The target is TsaE, a tRNA threonylcarbamoyladenosine biosynthesis protein from Verrucomicrobiota.

Target sequence: MEINSATILTALRQGLTTQSVADTHHIASVFAEALPVNCTLALYGDLGSGKTTFIAGLARAWDIHEPVTSPTFAIMNIYQGTRTLMHIDAYRLTSPSQFDALGIEEWLTPPFCLAIEWPEKVGSCLPQEAWKLHFTITAEQAHRVELH

Starting minibinder: MTEDERLRVTDEQVVEARGAVAEGTGGDPILIEFFDELVAATRAAKAAGNYQVYRRLARQFQMLRRHFVR

Predicted starting complex, target first:
């Protein structure tokens, strides 16, 4: 199957294997074309599974040129490109109420993408319409990304 | 007011916003630490002349301040 904006969602639902940062960026850039202009992404997976790399690939597709790094200590980073990318790392949160207190929805001006790492920490505050991506490590330098 | 003036992070704003964060979160130590780390990183970026990072962090600070200082 050729991977392009018409096939990317089917391929991701089946699962795609990546073996490099460049592979992950490419898949993310094609996925970015298939996303609605306003979206929430929930990214599940262990440390080192490729979540932040995937988000960096989305950012490049939206003309964001500064380095995208995990905002673990800052909890969130907000970038401006062809859409606003709000990147949240919920790892340090201990309850969904902490996420709610940040008032994230008040900050989201269309067009936007809200990308949440460690979405299990957000609980019921995660929007029901969120796109759910699951990242797993399959070998030393190989990862798998699935759209659920 | 210019965009640079709008984004400027002042000591007065930091004091006011920190109080508002503490009040609005019931003194939640994780959220207060988040606020303090954001301020520290913003100041470090300015001191280093890293203007691209400073503008991003300053924008985040002003959004957080607007949310809590209401």
């Amino acid at each position: 199957m050729e991977i392009n904006s018409a096939t990317i969602l089917t391929a991701l639902r089946q699962g795609l294997t990546t073996q490099s940062v460049a592979d992950t960026h490419h898949i993310a850039s094609v996925f970015a074309e298939a996303l609605p202009v306003n979206c929430t992404l929930a990214l599940y997976g262990d440390l080192g599974s490729g979540k932040t790399t995937f988000i960096a690939g989305l950012a490049r597709a939206w003309d964001i040129h500064e380095p995208v790094t995990s905002p673990t200590f800052a909890i969130m980073n907000i970038y401006q490109g062809t859409r606003t990318l709000m990147h949240i790392d919920a790892y340090r949160l201990t309850s969904p109420s902490q996420f709610d207190a940040l008032g994230i929805e008040e900050w989201l001006t269309p067009p936007f993408c809200l990308a949440i790492e460690w979405p299990e920490k957000v609980g019921s505050c995660l929007p029901q319409e969120a796109w759910k991506l699951h990242f797993t490590i399959t070998a030393e330098q190989a990862h798998r990304v699935e759209l659920h | 007011m210019t965009e640079d003036e709008r984004l400027r992070v002042t000591d007065e704003q930091v004091v006011e916003a920190r109080g508002a964060v503490a009040e609005g979160t019931g003194g939640d130590p994780i959220l207060i630490e988040f606020f303090d780390e954001l301020v520290a990183a913003t100041r470090a970026a300015k001191a280093a002349g890293n203007y691209q990072v400073y503008r991003r962090l300053a924008r985040q600070f002003q959004m957080l301040r607007r949310h809590f200082v209401r």

Every structure we discuss is a computed model of binder and target together, and every binding outcome is a prediction rather than a measurement.

## Candidate 1: R56F and M63L

We begin on binder helix 4, with R56F and M63L. R56 forms a salt bridge with target E66, hydrogen-bonds to N77 and lies against I78 and Y79, while binder M63 touches target W107.

Predicted affinity is lower than for the starting design. F56 still meets target N77 and Y79, and binder R59 takes over the salt bridge, but L63 trades target W107 for I78. Binder Q60 also loses its hydrogen bond to the target's M76 backbone. Either mutation could be responsible, and we keep neither.

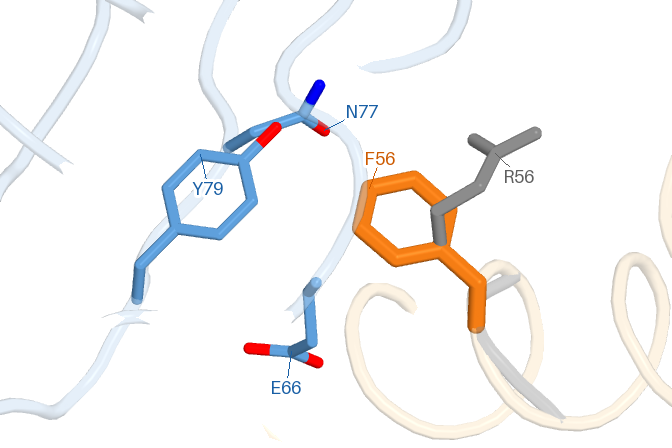
R56F near target E66, N77 and Y79, with the old binder laid onto the new pose; the old side chain is gray, the new one orange and target residues blue. These views use one predicted model apiece and draw its polar contacts as dashes; only those that persist from model to model count as bonds in the text.

## Candidate 2: F34Y and V53T

Next come F34Y and V53T. On binder helix 3, F34 nestles among target A74, I75, M76 and L102. V53, on helix 4, makes no lasting contact with the target.

The pair is expected to enhance affinity, and it becomes the running best. Y34 keeps the same neighbors, and T53 stays out of contact. Tyrosine preserves an aromatic ring suited to this hydrophobic patch, but the contacts don't explain the gain.

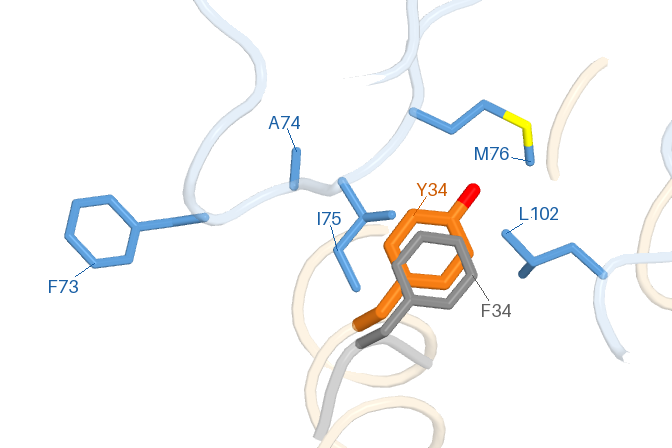
F34Y among target F73, A74, I75, M76 and L102.

## Candidate 3: E37F and L57E

Now consider E37F with L57E. E37, on binder helix 3, forms a salt bridge with target R92, and L57, on helix 4, only grazes target N77.

This candidate is expected to be a weaker binder than the running best. F37 rests against target F73 and A74, while E57 finds no stable partner. In this setting, the new nonpolar contact may not repay the loss of the salt bridge and the leucine.

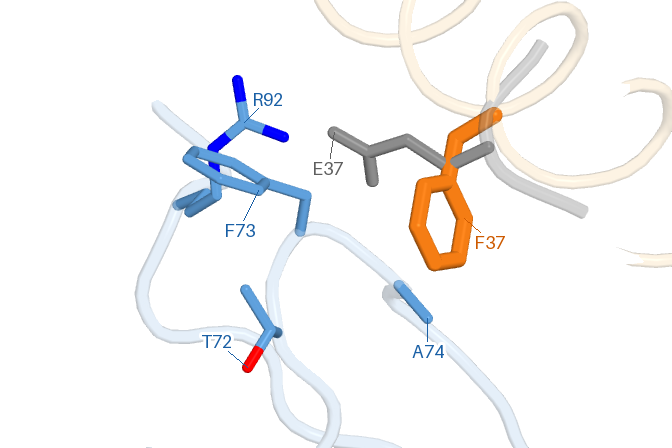
E37F with target T72, F73, A74 and R92.

## Candidate 4: E37F and R56F

Here E37F comes with R56F. Binder E37 pairs with target R92, and binder R56 pairs with target E66 while also engaging N77, I78 and Y79.

Predicted affinity is far lower. F37 reaches target F73 and A74, and F56 meets N77 and Y79, but both salt bridges disappear, as does the bond from binder Q60 to the target's M76 backbone. Giving up those polar links together, with none to replace them, is plausibly too costly.

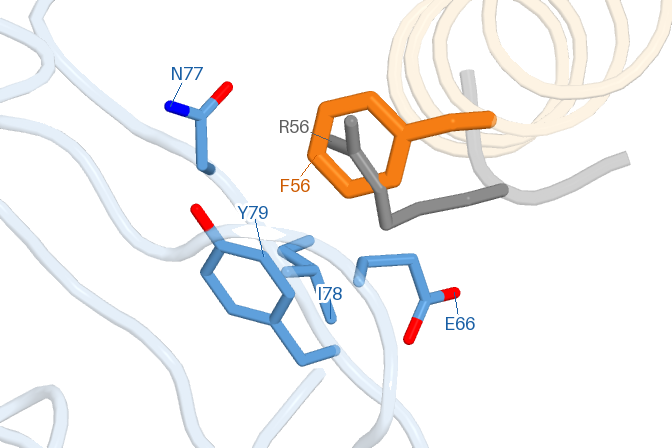
R56F beside target E66, N77, I78 and Y79.

## Candidate 5: Q60N and M63H

Further along helix 4, we have Q60N and M63H. Q60 hydrogen-bonds to the target backbone at strand residues M76 and I78, and M63 sits against target I78 and W107.

The combination is predicted to diminish binding sharply. N60 holds only the bond to M76, while H63 keeps its neighbors and adds a hydrogen bond to W107. Binder Y34 also slips off target M76. Asparagine, one carbon shorter than glutamine, probably reaches the strand less well, though the histidine may share the blame.

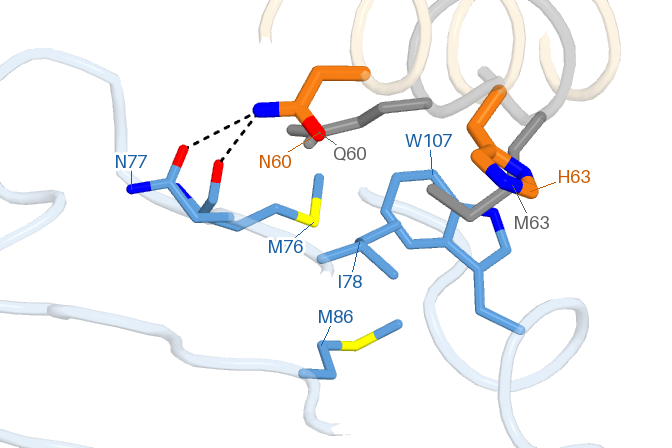
M63H and Q60N with target M76, N77, I78, M86 and W107.

## Candidate 6: E33K and M63I

E33K reverses a helix 3 charge that pairs with target R92, and M63I puts a branched side chain where methionine touches target I78 and W107.

These mutations are expected to reduce affinity. K33 lies against target F73, and I63 retains only W107. Binder E37 also loses its salt bridge to target R92, as does binder R70 to target E106. Lysine may be repelled by R92, and isoleucine may lack methionine's flexible reach.

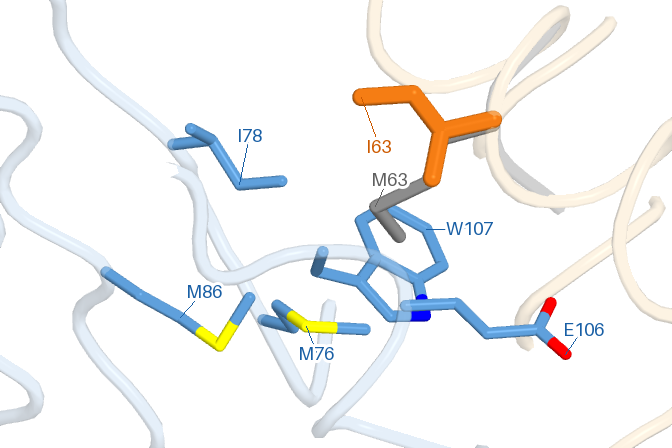
M63I near target M76, I78, M86, E106 and W107.

## Candidate 7: E33V and R66Q

What about E33V and R66Q? Each removes a binder charge: E33 is bridged to target R92, and R66, on helix 4, leans on target W107.

The expected result is a weaker binder. Neither new side chain stays in touch with the target, and binder E37 again lets go of R92. That suggests E33 helps hold the target's arginine where both glutamates can reach it, although the lost W107 contact could matter too.

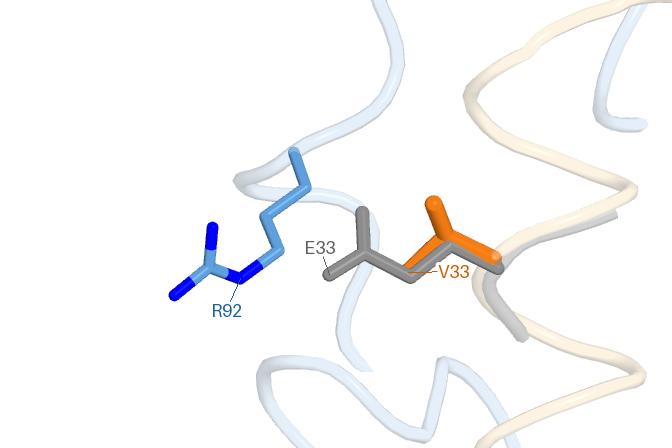
E33V and target R92.

## Candidate 8: R56S and R70K

R56S and R70K replace two binder arginines. R56 engages target E66, N77, I78 and Y79, and R70, at the end of the chain, forms a salt bridge with target E106.

Predicted affinity comes out lower. S56 hydrogen-bonds to the target's I78 backbone, but binder Q60 loses its own bond there, and K70 has no consistent partner. Serine likely covers too little of the strand, and keeping a positive charge at position 70 is not enough to keep the bridge.

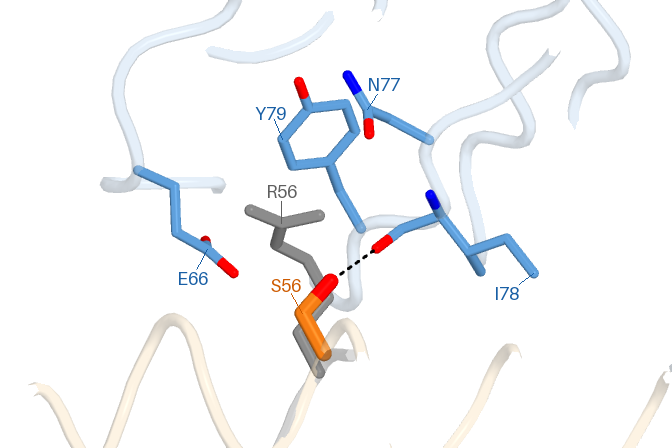
R56S with target E66, N77, I78 and Y79.

## Candidate 9: M63H and H67R

This time M63H is joined by H67R, also on helix 4. M63 touches target I78 and W107. H67 fits against target L102 and G103 and hydrogen-bonds to the A101 backbone and to E106.

Together they are predicted to diminish binding. H63 bonds to target E106 and W107 but leaves I78. R67 bonds to the target backbone at D100 and A101 and pairs with E105, while binder R70 loses target E106. New polar contacts must compete with water, so they may be worth less than what they displace.

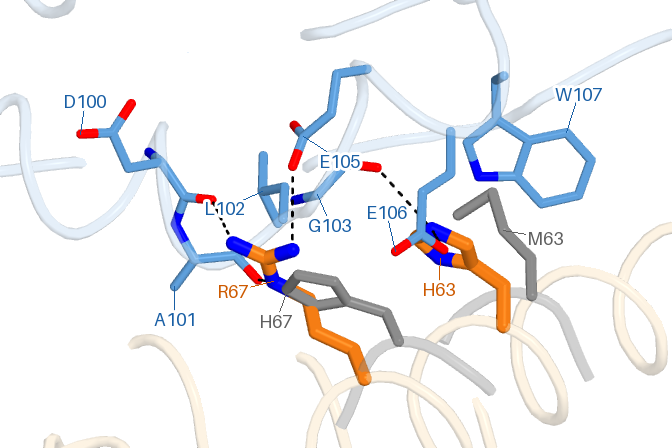
H67R and M63H alongside target D100, A101, L102, G103, E105, E106 and W107.

## Candidate 10: E33L and F68Y

Take E33L with F68Y. Binder E33 has its salt bridge to target R92, whereas F68, late in helix 4, just brushes target A101.

This is expected to be a much weaker binder. L33 makes no lasting contact, and binder E37 loses R92 as well. Y68 gains a hydrogen bond to the target's A101 backbone, but binder H67 gives one up there. We seem to be merely swapping hydrogen bonds while abandoning R92.

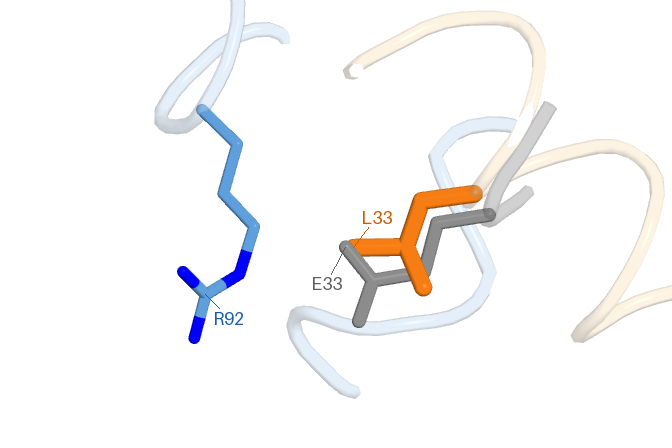
E33L beside target R92.

## Candidate 11: L31M and E37K

Both L31M and E37K fall on helix 3, where L31 touches target Q98 and E37 pairs with target R92.

They are expected to reduce affinity greatly. M31 still meets Q98, but K37 exchanges the salt bridge for contact with target F73. Binder Y34 loses target M76, and binder Q60 comes away from target I78. A positive charge near R92 is the likelier culprit, though it isn't tested alone.

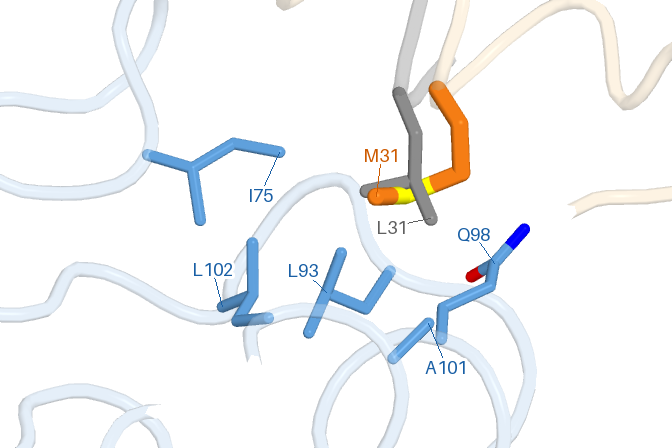
L31M among target I75, L93, Q98, A101 and L102.

## Candidate 12: Q60R and R66Y

Back on helix 4, we try Q60R and R66Y. Q60 bonds to the target backbone at M76 and I78, and R66 rests on target W107.

Predicted affinity is much lower. The binder cannot be placed reliably, so we have no new contacts to interpret. One possibility is that arginine is too long for a spot where glutamine's amide fits against the strand.

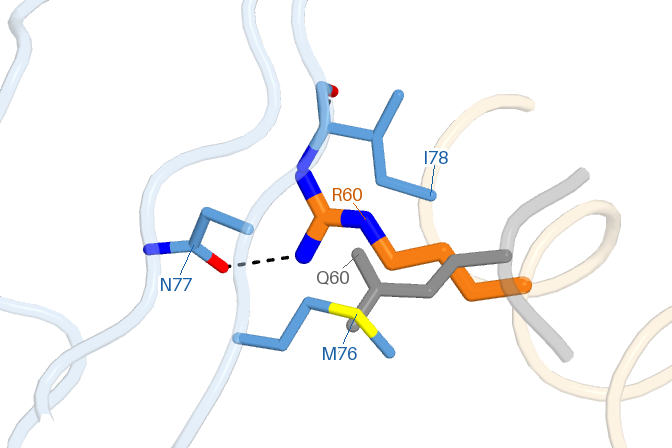
Q60R with target M76, N77 and I78.

## Candidate 13: E37D and M63V

E37D and M63V both shorten a binder side chain. E37 reaches target R92, and M63 spans target I78 and W107.

The pair is predicted to diminish binding substantially. D37 touches target F73 but, despite its charge, makes no salt bridge, and V63 keeps only W107. Lost reach is a reasonable explanation at either position.

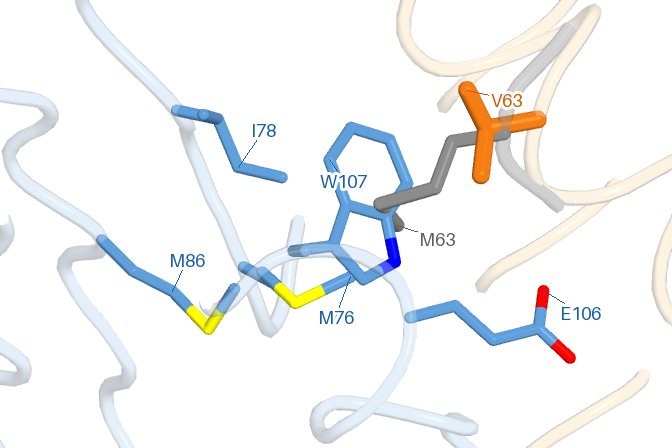
M63V near target M76, I78, M86, E106 and W107.

## Candidate 14: R56F and L57E

Now the neighboring mutations R56F and L57E arrive together. R56 has polar links to target E66 and N77 and lies along I78 and Y79, while L57 only skims N77.

This combination is predicted to boost binding, and it becomes the running best. F56 lies against target E66, N77 and Y79, binder R59 picks up the salt bridge to E66, and E57 has no regular target partner. The gain comes even though binder Y34 and Q60 each lose a contact with target M76.

Both mutations appear in earlier losing pairs, so context evidently matters. Perhaps the ring covers the strand while R59 supplies the charge. But R59 also does that in candidate 1, so it cannot be the whole explanation.

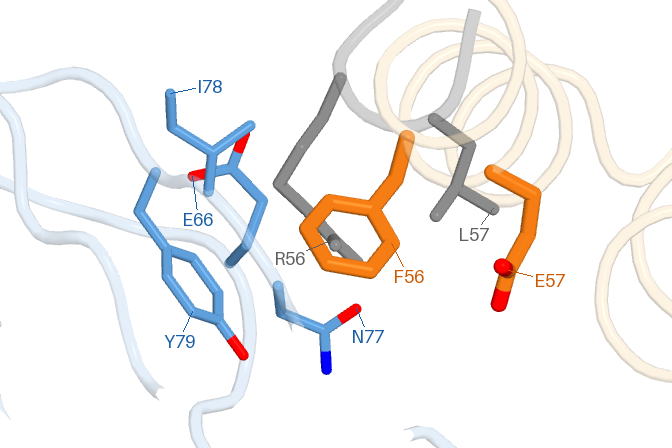
R56F and L57E with target E66, N77, I78 and Y79.

## Candidate 15: E37F and Y54W

On that background we add E37F and Y54W. E37 still pairs with target R92, and Y54, on helix 4, has no persistent target contact.

Predicted affinity is higher, and both mutations carry forward. F37 settles against target P71, F73 and A74, binder Y34 regains target M76 and L102, and W54 remains off the interface. The ring's contact with P71, absent in candidates 3 and 4, may help offset the lost salt bridge, though an indirect effect of W54 is also possible.

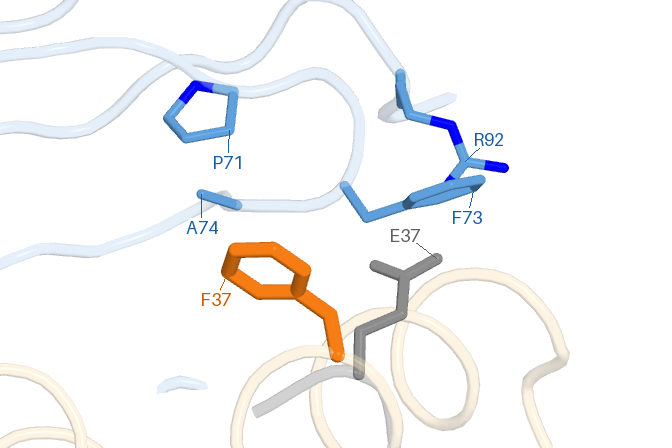
E37F beside target P71, F73, A74 and R92.

## Candidate 16: L31E and F56A

We turn to L31E and F56A. Binder L31 touches target Q98, and binder F56 covers target E66, N77 and Y79.

This candidate is expected to be a far weaker binder, and the running best stands. No dependable pose emerges, so we can only infer why: alanine removes a broad contact surface, and glutamate may put a charge somewhere that favors leucine.

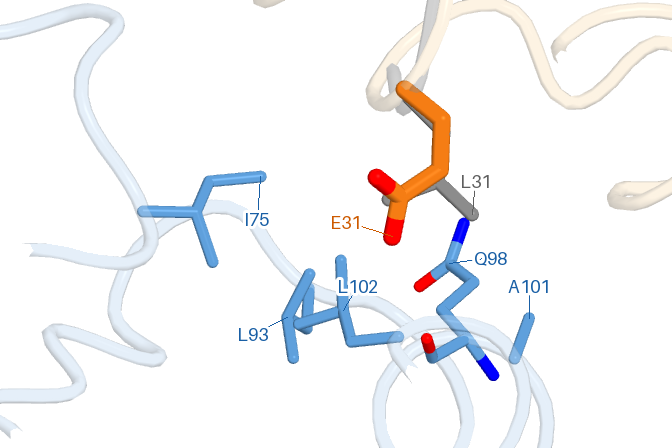
L31E, with the variant laid onto the earlier design's pose, near target I75, L93, Q98, A101 and L102.

## What this target wants from a binder

The overall best is candidate 15, which carries F34Y, V53T, R56F, L57E, E37F and Y54W. Its predicted affinity is far higher than the starting design's, and its interface is modeled with confidence.

Final sequence: MTEDERLRVTDEQVVEARGAVAEGTGGDPILIEYFDFLVAATRAAKAAGNYQTWRFEARQFQMLRRHFVR

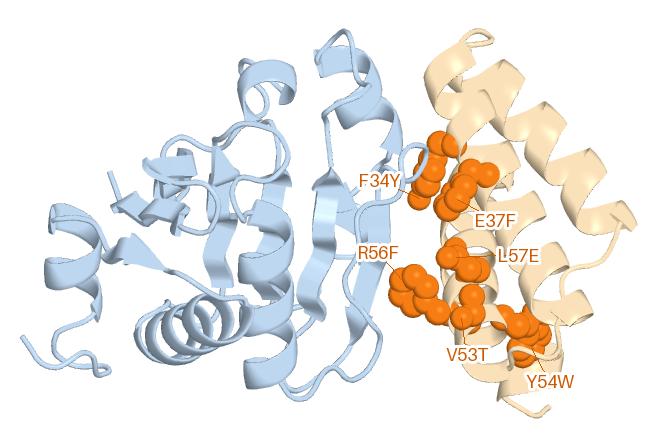
The whole final complex, with the target pale blue, the binder pale orange and side chains that differ from the start as orange spheres.

On binder helix 3, the predictions favor aromatic rings beside a retained acid. Y34 sits among target A74, I75, M76 and L102 and hydrogen-bonds to the M76 backbone, F37 covers the target loop around F73, and E33 holds target R92. Nearby, binder D28 and L31 meet target Q98.

On helix 4, they favor a large side chain at position 56, here phenylalanine introduced alongside E57, and glutamine at 60 to bond with the target strand's backbone. A flexible methionine at 63 spans target I78 and W107. Binder R66 adds contact with W107, H67 bonds to target A101 and E106, and the terminal R70 pairs with E106.

The predictions disfavor candidates that remove the acid at binder position 33, put lysine or aspartate at 37, shrink 56 to serine or alanine, or replace Q60 or M63. Because the mutations all come in pairs, these are patterns rather than isolated effects. The phenylalanines at 37 and 56 show why that matters: each is favored only in certain company, so judge a mutation together with the rest of its design.